Reading side-chain changes in a nanobody against PhnB

A binder for this site on the bacterial protein PhnB has to cover a chemically mixed surface. Methionine, valine, isoleucine and aromatic side chains offer nonpolar area to bury, but histidine, serine and glutamine lie among them, and polar groups are costly to shield from water unless they gain a partner. All structures and outcomes here come from computation, so better and worse refer to predictions rather than measured affinities.

The target sequence: MTTVNPYLSFNDNCEEAFNFYKSVFGGEFIQMVRFKDVPSEQAMPEGEGDKIMHVSLPIGQGTILMASDTPEASER

The starting nanobody: EVQLVESGGGVVQPGGSLRLSCVASRISSILTFIAWYRQTPGNQRDWLATINLAMVEYYADSVKGRFTVSRDNAKNTVYLQMNSLRPEDTALYYCRDEQYGYWGQGTLVTVSS

The two are predicted to dock like this:
């Protein structure tokens, strides 16, 4: 038995897109975690901390829709 | 429920290397958003590194440059490569599913000469 859980990549609008998907599919996010929520001391460009590190939304039939934003290049 | 299993711990000399593995116990469970932690007796678990499905990685300052988190999606496995190990790296190492908050049982790493 094969299960497919999509994982999407956004530049900076993942939160907006997933709020829309939640309104369409119903339910609640399992998790929505921003880059600033990760316990890290790495400096981030202004605004990058609010971008989505991981979000997951159940959309029915055991399928979980997941995504993240793409961070800008930062110190590595 | 999804359970995580860590492996790869052991005894190693200072300066040595180990690679830890984190797998789900059920084959249908996909590791997505995973972090590594470690704990010494009497202390809280310390965060070490985090990786998501898009391969974005973050590290605690104490291990940056020495530890590397990675994933092999074909094997549904997340790794922690630990290099240049020091006696203070001795701890019980855990992976955690950050999506659901599940912990593994831990794998012991001992660094001593």
């Amino acid at each position: 038995m094969t299960t497919v859980n999509p994982y999407l990549s956004f530049n900076d609008n993942c939160e907006e897109a997933f709020n829309f998907y939640k309104s369409v599919f119903g339910g609640e996010f399992i998790q929505m975690v921003r880059f600033k929520d990760v316990p890290s001391e790495q400096a981030m460009p202004e605004g990058e901390g609010d971008k989505i590190m991981h979000v997951s939304l159940p959309i029915g039939q055991g399928t979980i829709l997941m995504a993240s934003d793409t961070p800008e290049a930062s110190e590595r | 429920e999804v359970q995580l299993v860590e492996s790869g711990g052991g005894v190693v000399q200072p300066g040595g290397s180990l690679r830890l593995s984190c797998v789900a116990s059920r084959i249908s469970s996909i590791l997505t958003f995973i972090a590594w932690y470690r704990q010494t007796p009497g202390n809280q678990r310390d965060w070490l590194a985090t990786i998501n499905l898009a391969m974005v990685e973050y590290y605690a300052d104490s291990v940056k440059g020495r530890f590397t988190v990675s994933r092999d999606n074909a094997k549904n496995t997340v790794y922690l490569q630990m290099n240049s190990l020091r006696p203070e790296d001795t701890a019980l190492y855990y992976c955690r599913d950050e999506q659901y908050g599940y912990w593994g049982q831990g794998t012991l790493v001992t660094v001593s000469s």

Numbering is sequential along each chain and follows no antibody scheme. The nanobody meets the target with all three binding loops, CDR1, CDR2 and CDR3, and with framework residue W47. Every substitution is in the binder, and each mutant is built from and compared with the current lead, the best design so far, initially the starting nanobody.

The first mutant is Q99L, in CDR3, and predicted affinity after it is greatly reduced. The binder's Q99 hydrogen-bonds to target H54 and S56, whereas the leucine mutant cannot be placed on the target with confidence. Leucine is similar in size but lacks the amide, which suggests that this spot needs a polar partner.

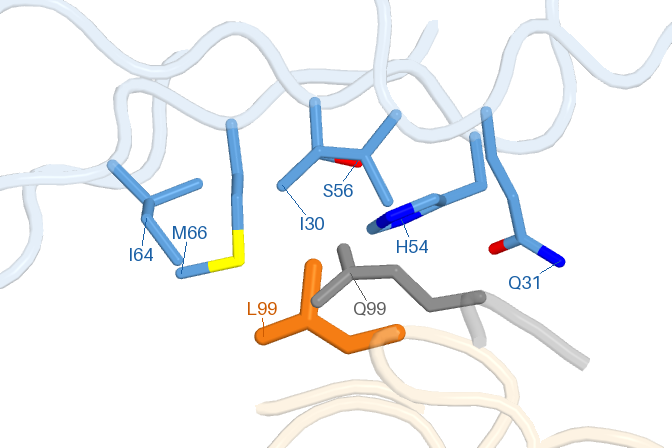
Q99L near target I30, Q31, H54 and S56, with the old side chain in gray, the new one in orange and target residues in blue. Throughout, dashed lines are the polar contacts of just the one model drawn; the text follows the consensus of the predictions, so the two can differ.

Due to E57T, in CDR2, the modelled interaction is reinforced. Neither glutamate nor threonine keeps a steady contact with the target, so contacts do not explain the gain. Removing a negative charge opposite an acidic protein may help, as may threonine's preference for an extended backbone, but both are conjectures. E57T becomes the current lead.

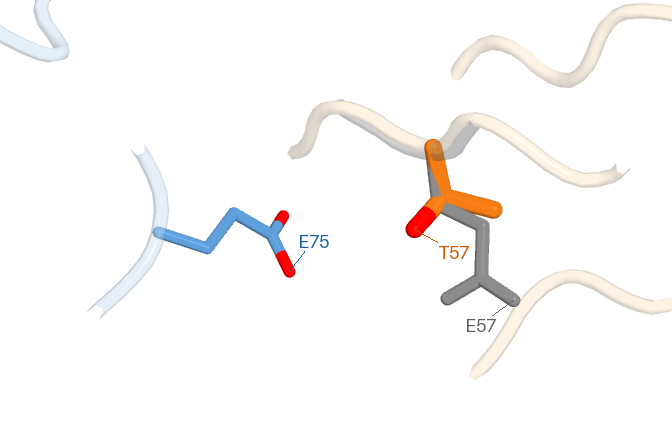
E57T with target E75.

With N52S+L53N, both in CDR2, predicted affinity falls steeply. In the lead, N52 rests against target M53 and hydrogen-bonds to its backbone, while L53 lies against target Y7 and M66. The mutant has no reliable binding geometry. Serine may be too short to keep the bond and asparagine too polar for its neighbors, though the two effects cannot be separated.

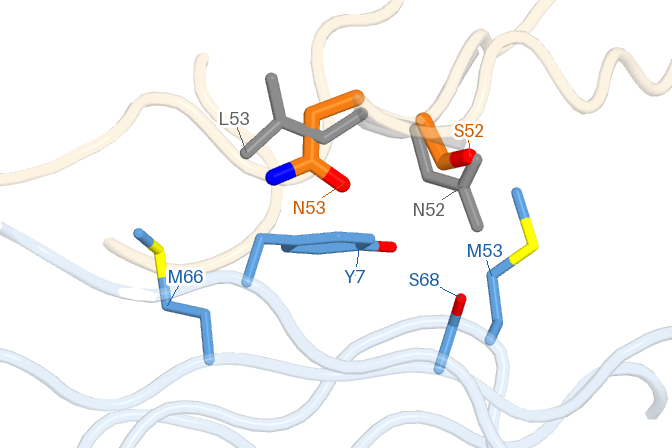
N52S+L53N laid onto the earlier pose, with target Y7, M53, M66 and S68.

What F33L+N52Q does to computed binding is weaken it severely. The binder's F33, in CDR1, normally covers target V33, M53 and H54, but the mutant's placement is uncertain. Leucine gives up a flat ring, and glutamine moves the amide at position 52 one carbon farther out. Either could spoil the fit around target M53.

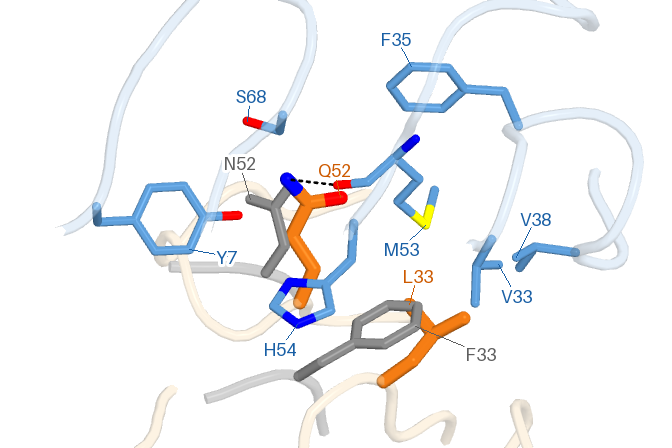
F33L+N52Q with target V33, F35, M53 and H54.

The Y58F change, in CDR2, seems to help predicted binding. Tyrosine touches target F35, V38, S40, Q42, M44 and M53; phenylalanine keeps all but Q42 and M44 in this model. A shorter contact list can therefore accompany a better design. The tyrosine hydroxyl has no evident hydrogen-bond partner on the target, so removing it plausibly makes the ring easier to bury in this largely nonpolar patch. Y58F joins E57T in the current lead.

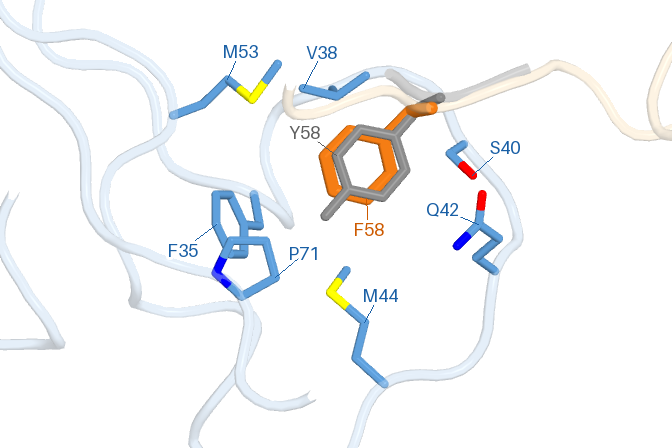
Y58F among target F35, V38, S40, Q42, M44 and M53.

In the presence of F58L+Q99L, modelled binding appears greatly diminished. L58 still reaches target F35 and V38 but loses S40 and M53. L99 trades the hydrogen bonds to target H54 and S56 for contact with I30 and Q31, and binder Y100 comes away from I30. A new hydrogen bond from binder D61 to target Q42 does not compensate. Since Q99L was already damaging alone, the cost of F58L remains unknown.

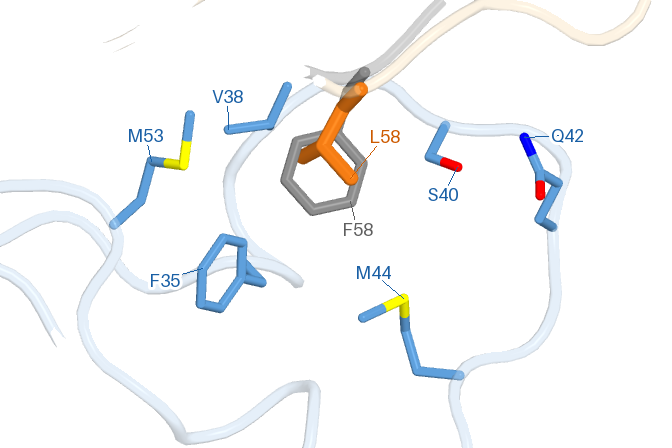
F58L with target F35, V38, S40 and M53.

Predicted affinity after T50K+L53R, both in CDR2, is much lower. In the lead, T50 only grazes target V38 and M53, and L53 leans on target Y7; the mutant finds no dependable pose. Two long, charged side chains now face mostly nonpolar neighbors, and either crowding or the cost of burying charge could be responsible.

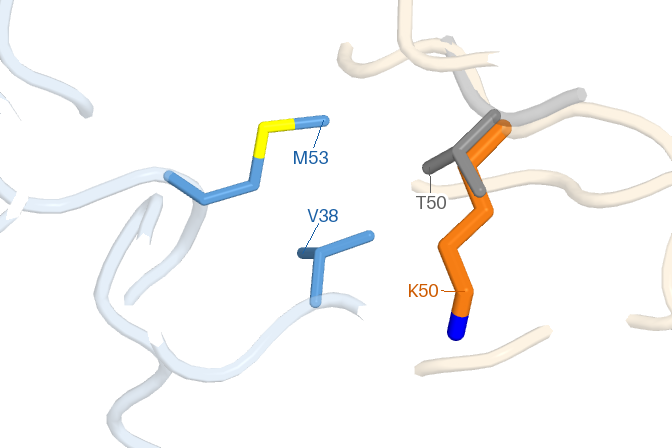
T50K with target V38 and M53.

Under Y100F, in CDR3, the computed interaction is essentially undisturbed. Both rings sit against target I30, so the hydroxyl appears to add little. The same chemical change that helped at position 58 is neutral here, a reminder that a substitution's value depends on its surroundings. The current lead keeps Y100.

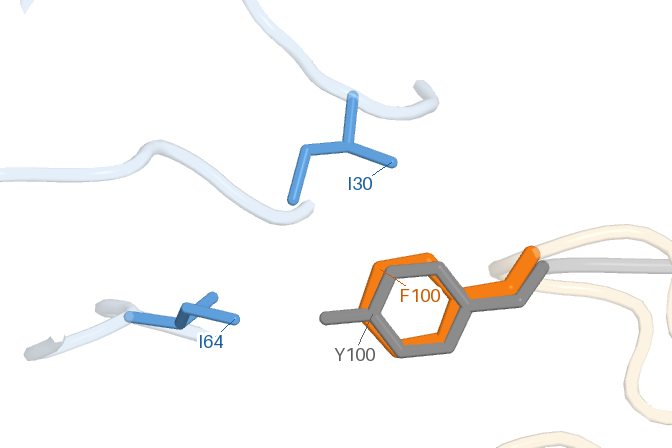
Y100F with target I30 and I64.

With F33T+L53F, the expected affinity of the binder drops sharply. The lead's contacts from F33 to target V33, M53 and H54, and from L53 to target Y7, give way to a complex that cannot be modelled confidently. One side chain shrinks while the other grows, and this mutant alone cannot tell a cavity from a clash.

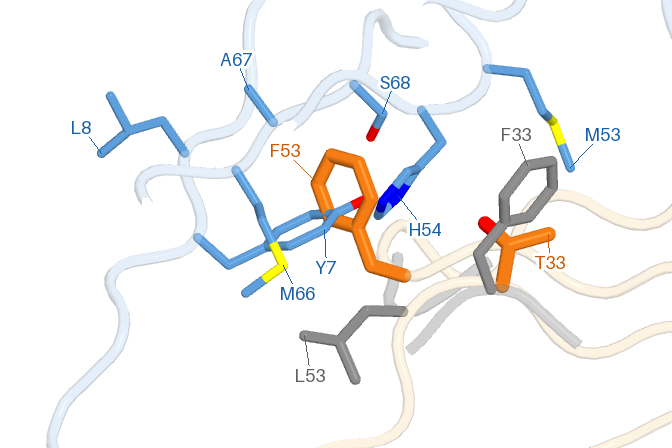
F33T+L53F laid onto the earlier pose, with target Y7, M53, H54 and M66.

What Q99L does on the lead carrying E57T and Y58F is weaken predicted binding by a wide margin. Leucine settles against target I30, Q31 and S56, and binder T50 gains contact with target V38. However, the hydrogen bonds to target H54 and S56 are gone, along with the packing on H54. Touching a polar group is evidently a poor replacement for bonding to it.

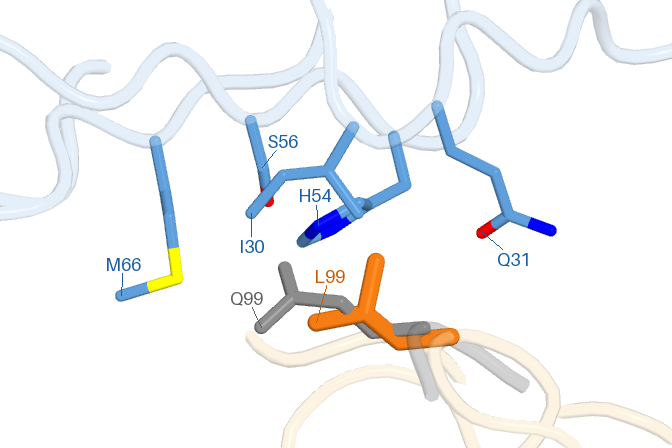
Q99L with target I30, Q31, H54 and S56.

The L53F+V56T change, within CDR2, seems to improve modelled binding. F53 meets target Y7 as leucine did, and T56 keeps valine's contacts with target F35, M53 and P71, so the contacts leave the gain unexplained. A ring may cover Y7 more fully, or threonine may offer a hydroxyl to water while preserving valine's branched shape. Neither can be credited separately, and both enter the current lead.

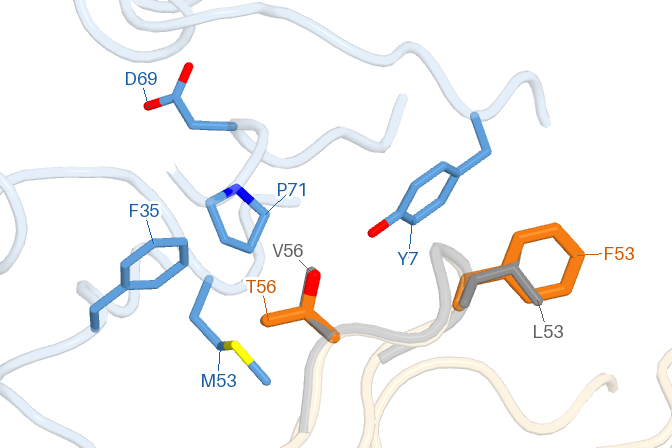
L53F+V56T with target Y7, F35, M53 and P71.

In the presence of F58S, predicted binding appears far weaker. In this lead, F58 spans target F35, V38, S40, Q42 and M53, whereas serine merely brushes V38 and S40. Binder Q99 also loses its packing against target H54. The likely lesson is that position 58 must supply nonpolar bulk, which a small polar residue cannot.

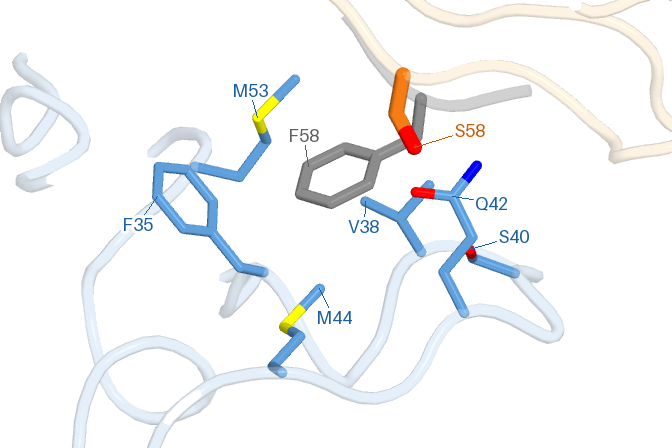
F58S with target F35, V38, S40, Q42 and M53.

Computed affinity after F33T alone is drastically reduced. Without the ring that covers target V33, M53 and H54, no convincing pose emerges, probably because threonine is too small to bridge them. This substitution could by itself account for the loss with F33T+L53F, and it shows why a poor double mutant should not condemn both of its parts.

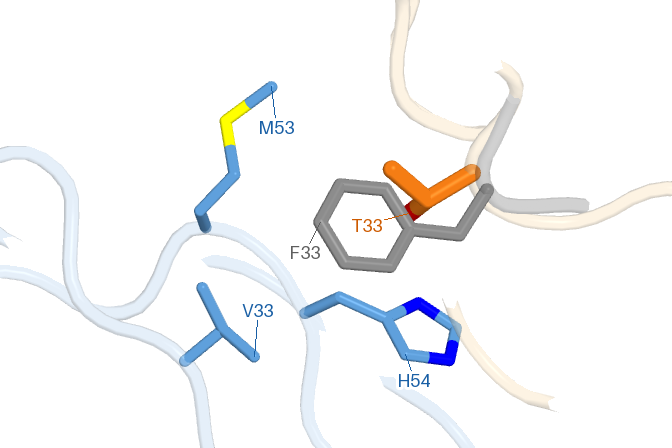
F33T laid onto the earlier pose, with target V33, M53 and H54.

Due to Q99Y, the predicted interaction is badly undermined. Glutamine's bonds to target H54 and S56 are replaced by no trustworthy arrangement at all. Tyrosine can hydrogen-bond, but its hydroxyl sits at the end of a large, rigid ring. Taken with leucine, this suggests that the position needs the right reach and shape as well as polarity.

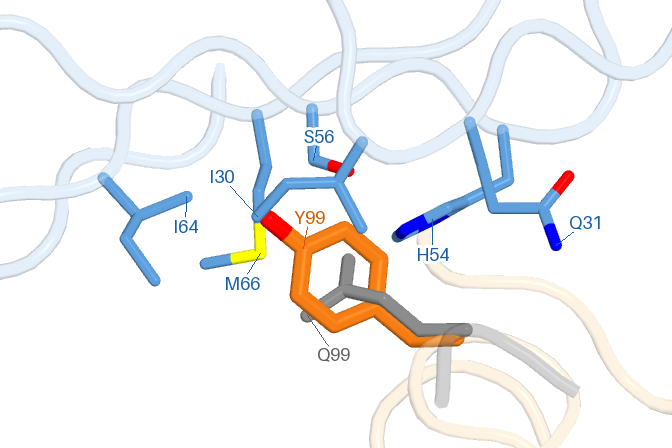
Q99Y laid onto the earlier pose, with target I30, Q31, H54 and S56.

With F53M, modelled affinity stays about where it was. The binder's new methionine rests on target Y7 just as phenylalanine does. An aromatic ring thus seems unnecessary here, provided a sizeable nonpolar side chain is present. The current lead retains F53.

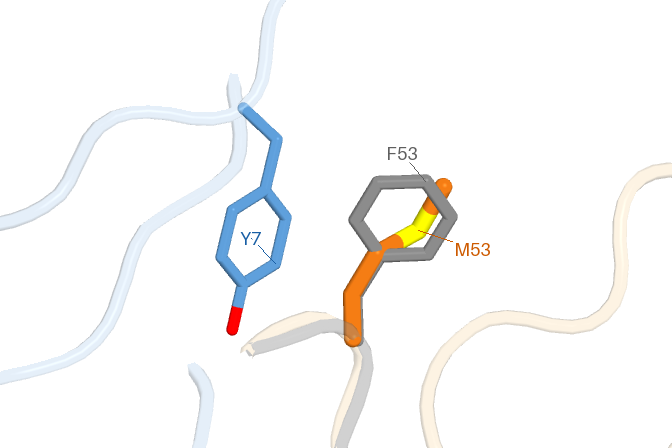
F53M with target Y7.

What F33Y+A54G does to predicted binding is weaken it greatly. Binder Y33 still contacts target V33, M53 and H54, G54 in CDR2 skims target Y7 and S68 as alanine did, and binder F58 even gains target M44. These contacts do not account for the loss. A buried hydroxyl at position 33 or a looser backbone at 54 are both possible causes.

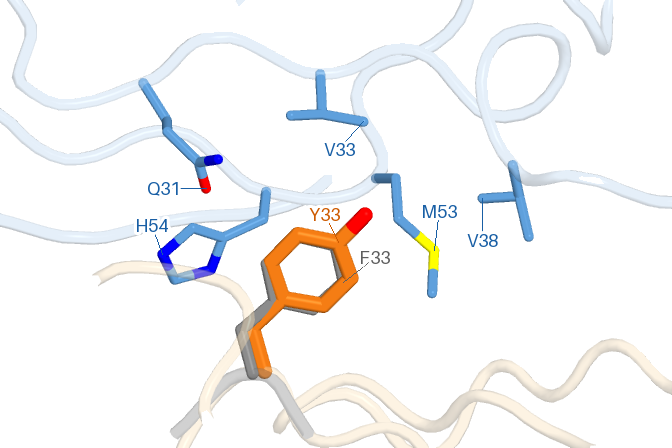
F33Y with target Q31, V33, M53 and H54.

The Q99L change, now on the lead that also carries L53F+V56T, seems to hurt computed binding, plainly though less severely than before. Leucine touches only target I30, binder Y100 loses its own contact with that residue, and binder F58 picks up target M44. Although leucine's placement varies between models, the hydrogen bonds to target H54 and S56 are never replaced, making their loss the likeliest cause.

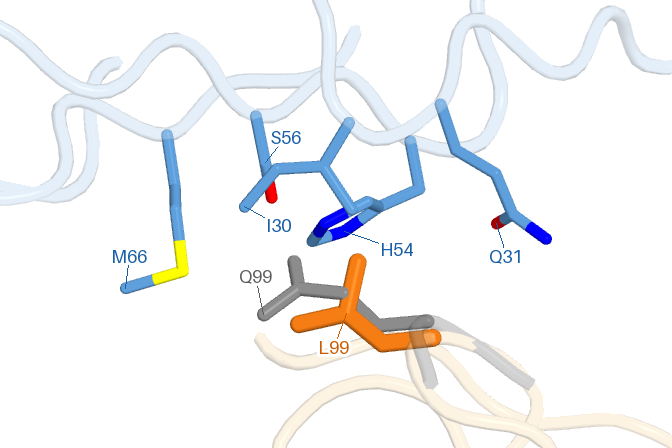
Q99L with target I30, Q31, H54, S56 and M66.

In the presence of T50Y, predicted binding appears diminished. Threonine lightly touches target V38 and M53, while tyrosine presses on V38 and P39. Binder F58 and K64 also gain contacts with target M44 and Q42, respectively. The extra contacts bring no benefit, perhaps because the larger side chain disturbs the fit against this target loop.

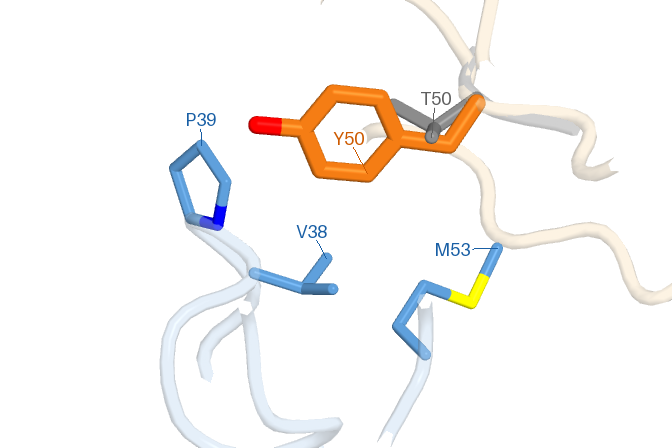
T50Y with target V38, P39 and M53.

Expected affinity after T56H is markedly reduced. Histidine has the same target neighbors as threonine, F35, M53 and P71, but binder Q99 no longer packs against target H54. The local contacts offer no clear explanation. Since valine and threonine both fit, a compact branched residue may suit this space better than an imidazole ring.

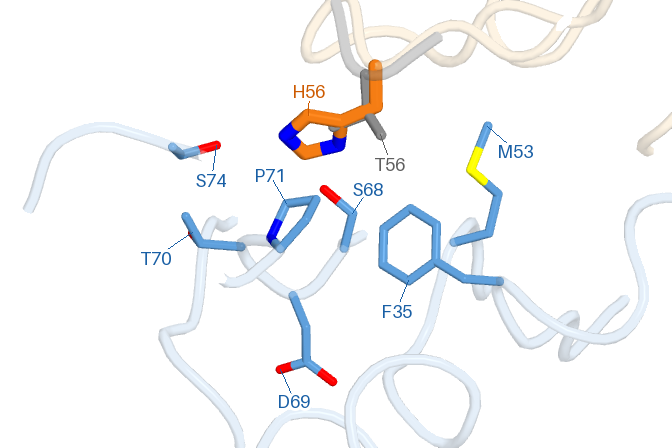
T56H with target F35, M53, D69 and P71.

The best design overall carries L53F+V56T+E57T+Y58F, all in CDR2. It is predicted to bind far better than the starting nanobody, and its interface is modelled with confidence.

The final sequence: EVQLVESGGGVVQPGGSLRLSCVASRISSILTFIAWYRQTPGNQRDWLATINFAMTTFYADSVKGRFTVSRDNAKNTVYLQMNSLRPEDTALYYCRDEQYGYWGQGTLVTVSS

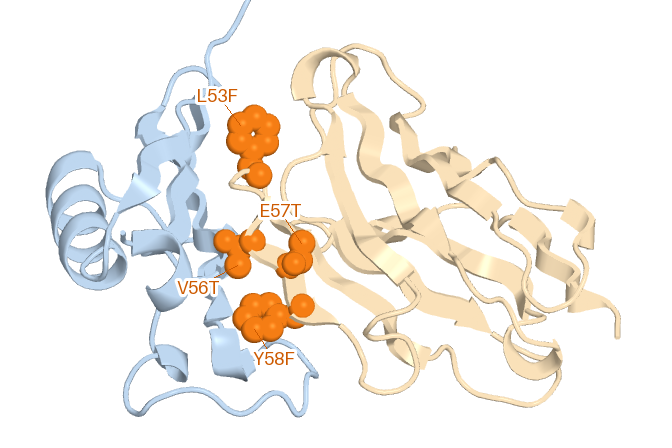
The whole final complex, with the target in pale blue, the binder in pale orange and side chains that differ from the start as orange spheres.

For this target, the predictions favor a binder with phenylalanine at 33 over target V33, M53 and H54, phenylalanine at 58 over target F35, V38 and M53, and glutamine at 99 bonded to target H54 and S56. Asparagine at 52 seems worth keeping for its bond to the backbone of target M53, although it is never varied alone. Binder T32 on target M66, W47 on target V38, P39 and S40, and the backbone bond from E98 to target Q31 also persist, but go untested.

Around those anchors, the predictions favor phenylalanine or methionine at 53 against target Y7, either tyrosine or phenylalanine at 100 against target I30, a compact branched residue at 56, and threonine over glutamate at 57. They argue against shrinking the rings at 33 and 58, replacing Q99 with leucine or tyrosine, adding bulk at 50 or 56, and putting positive charges at 50 and 53 together. Above all, they favor side chains matched to their neighbors in shape and polarity over a longer list of contacts.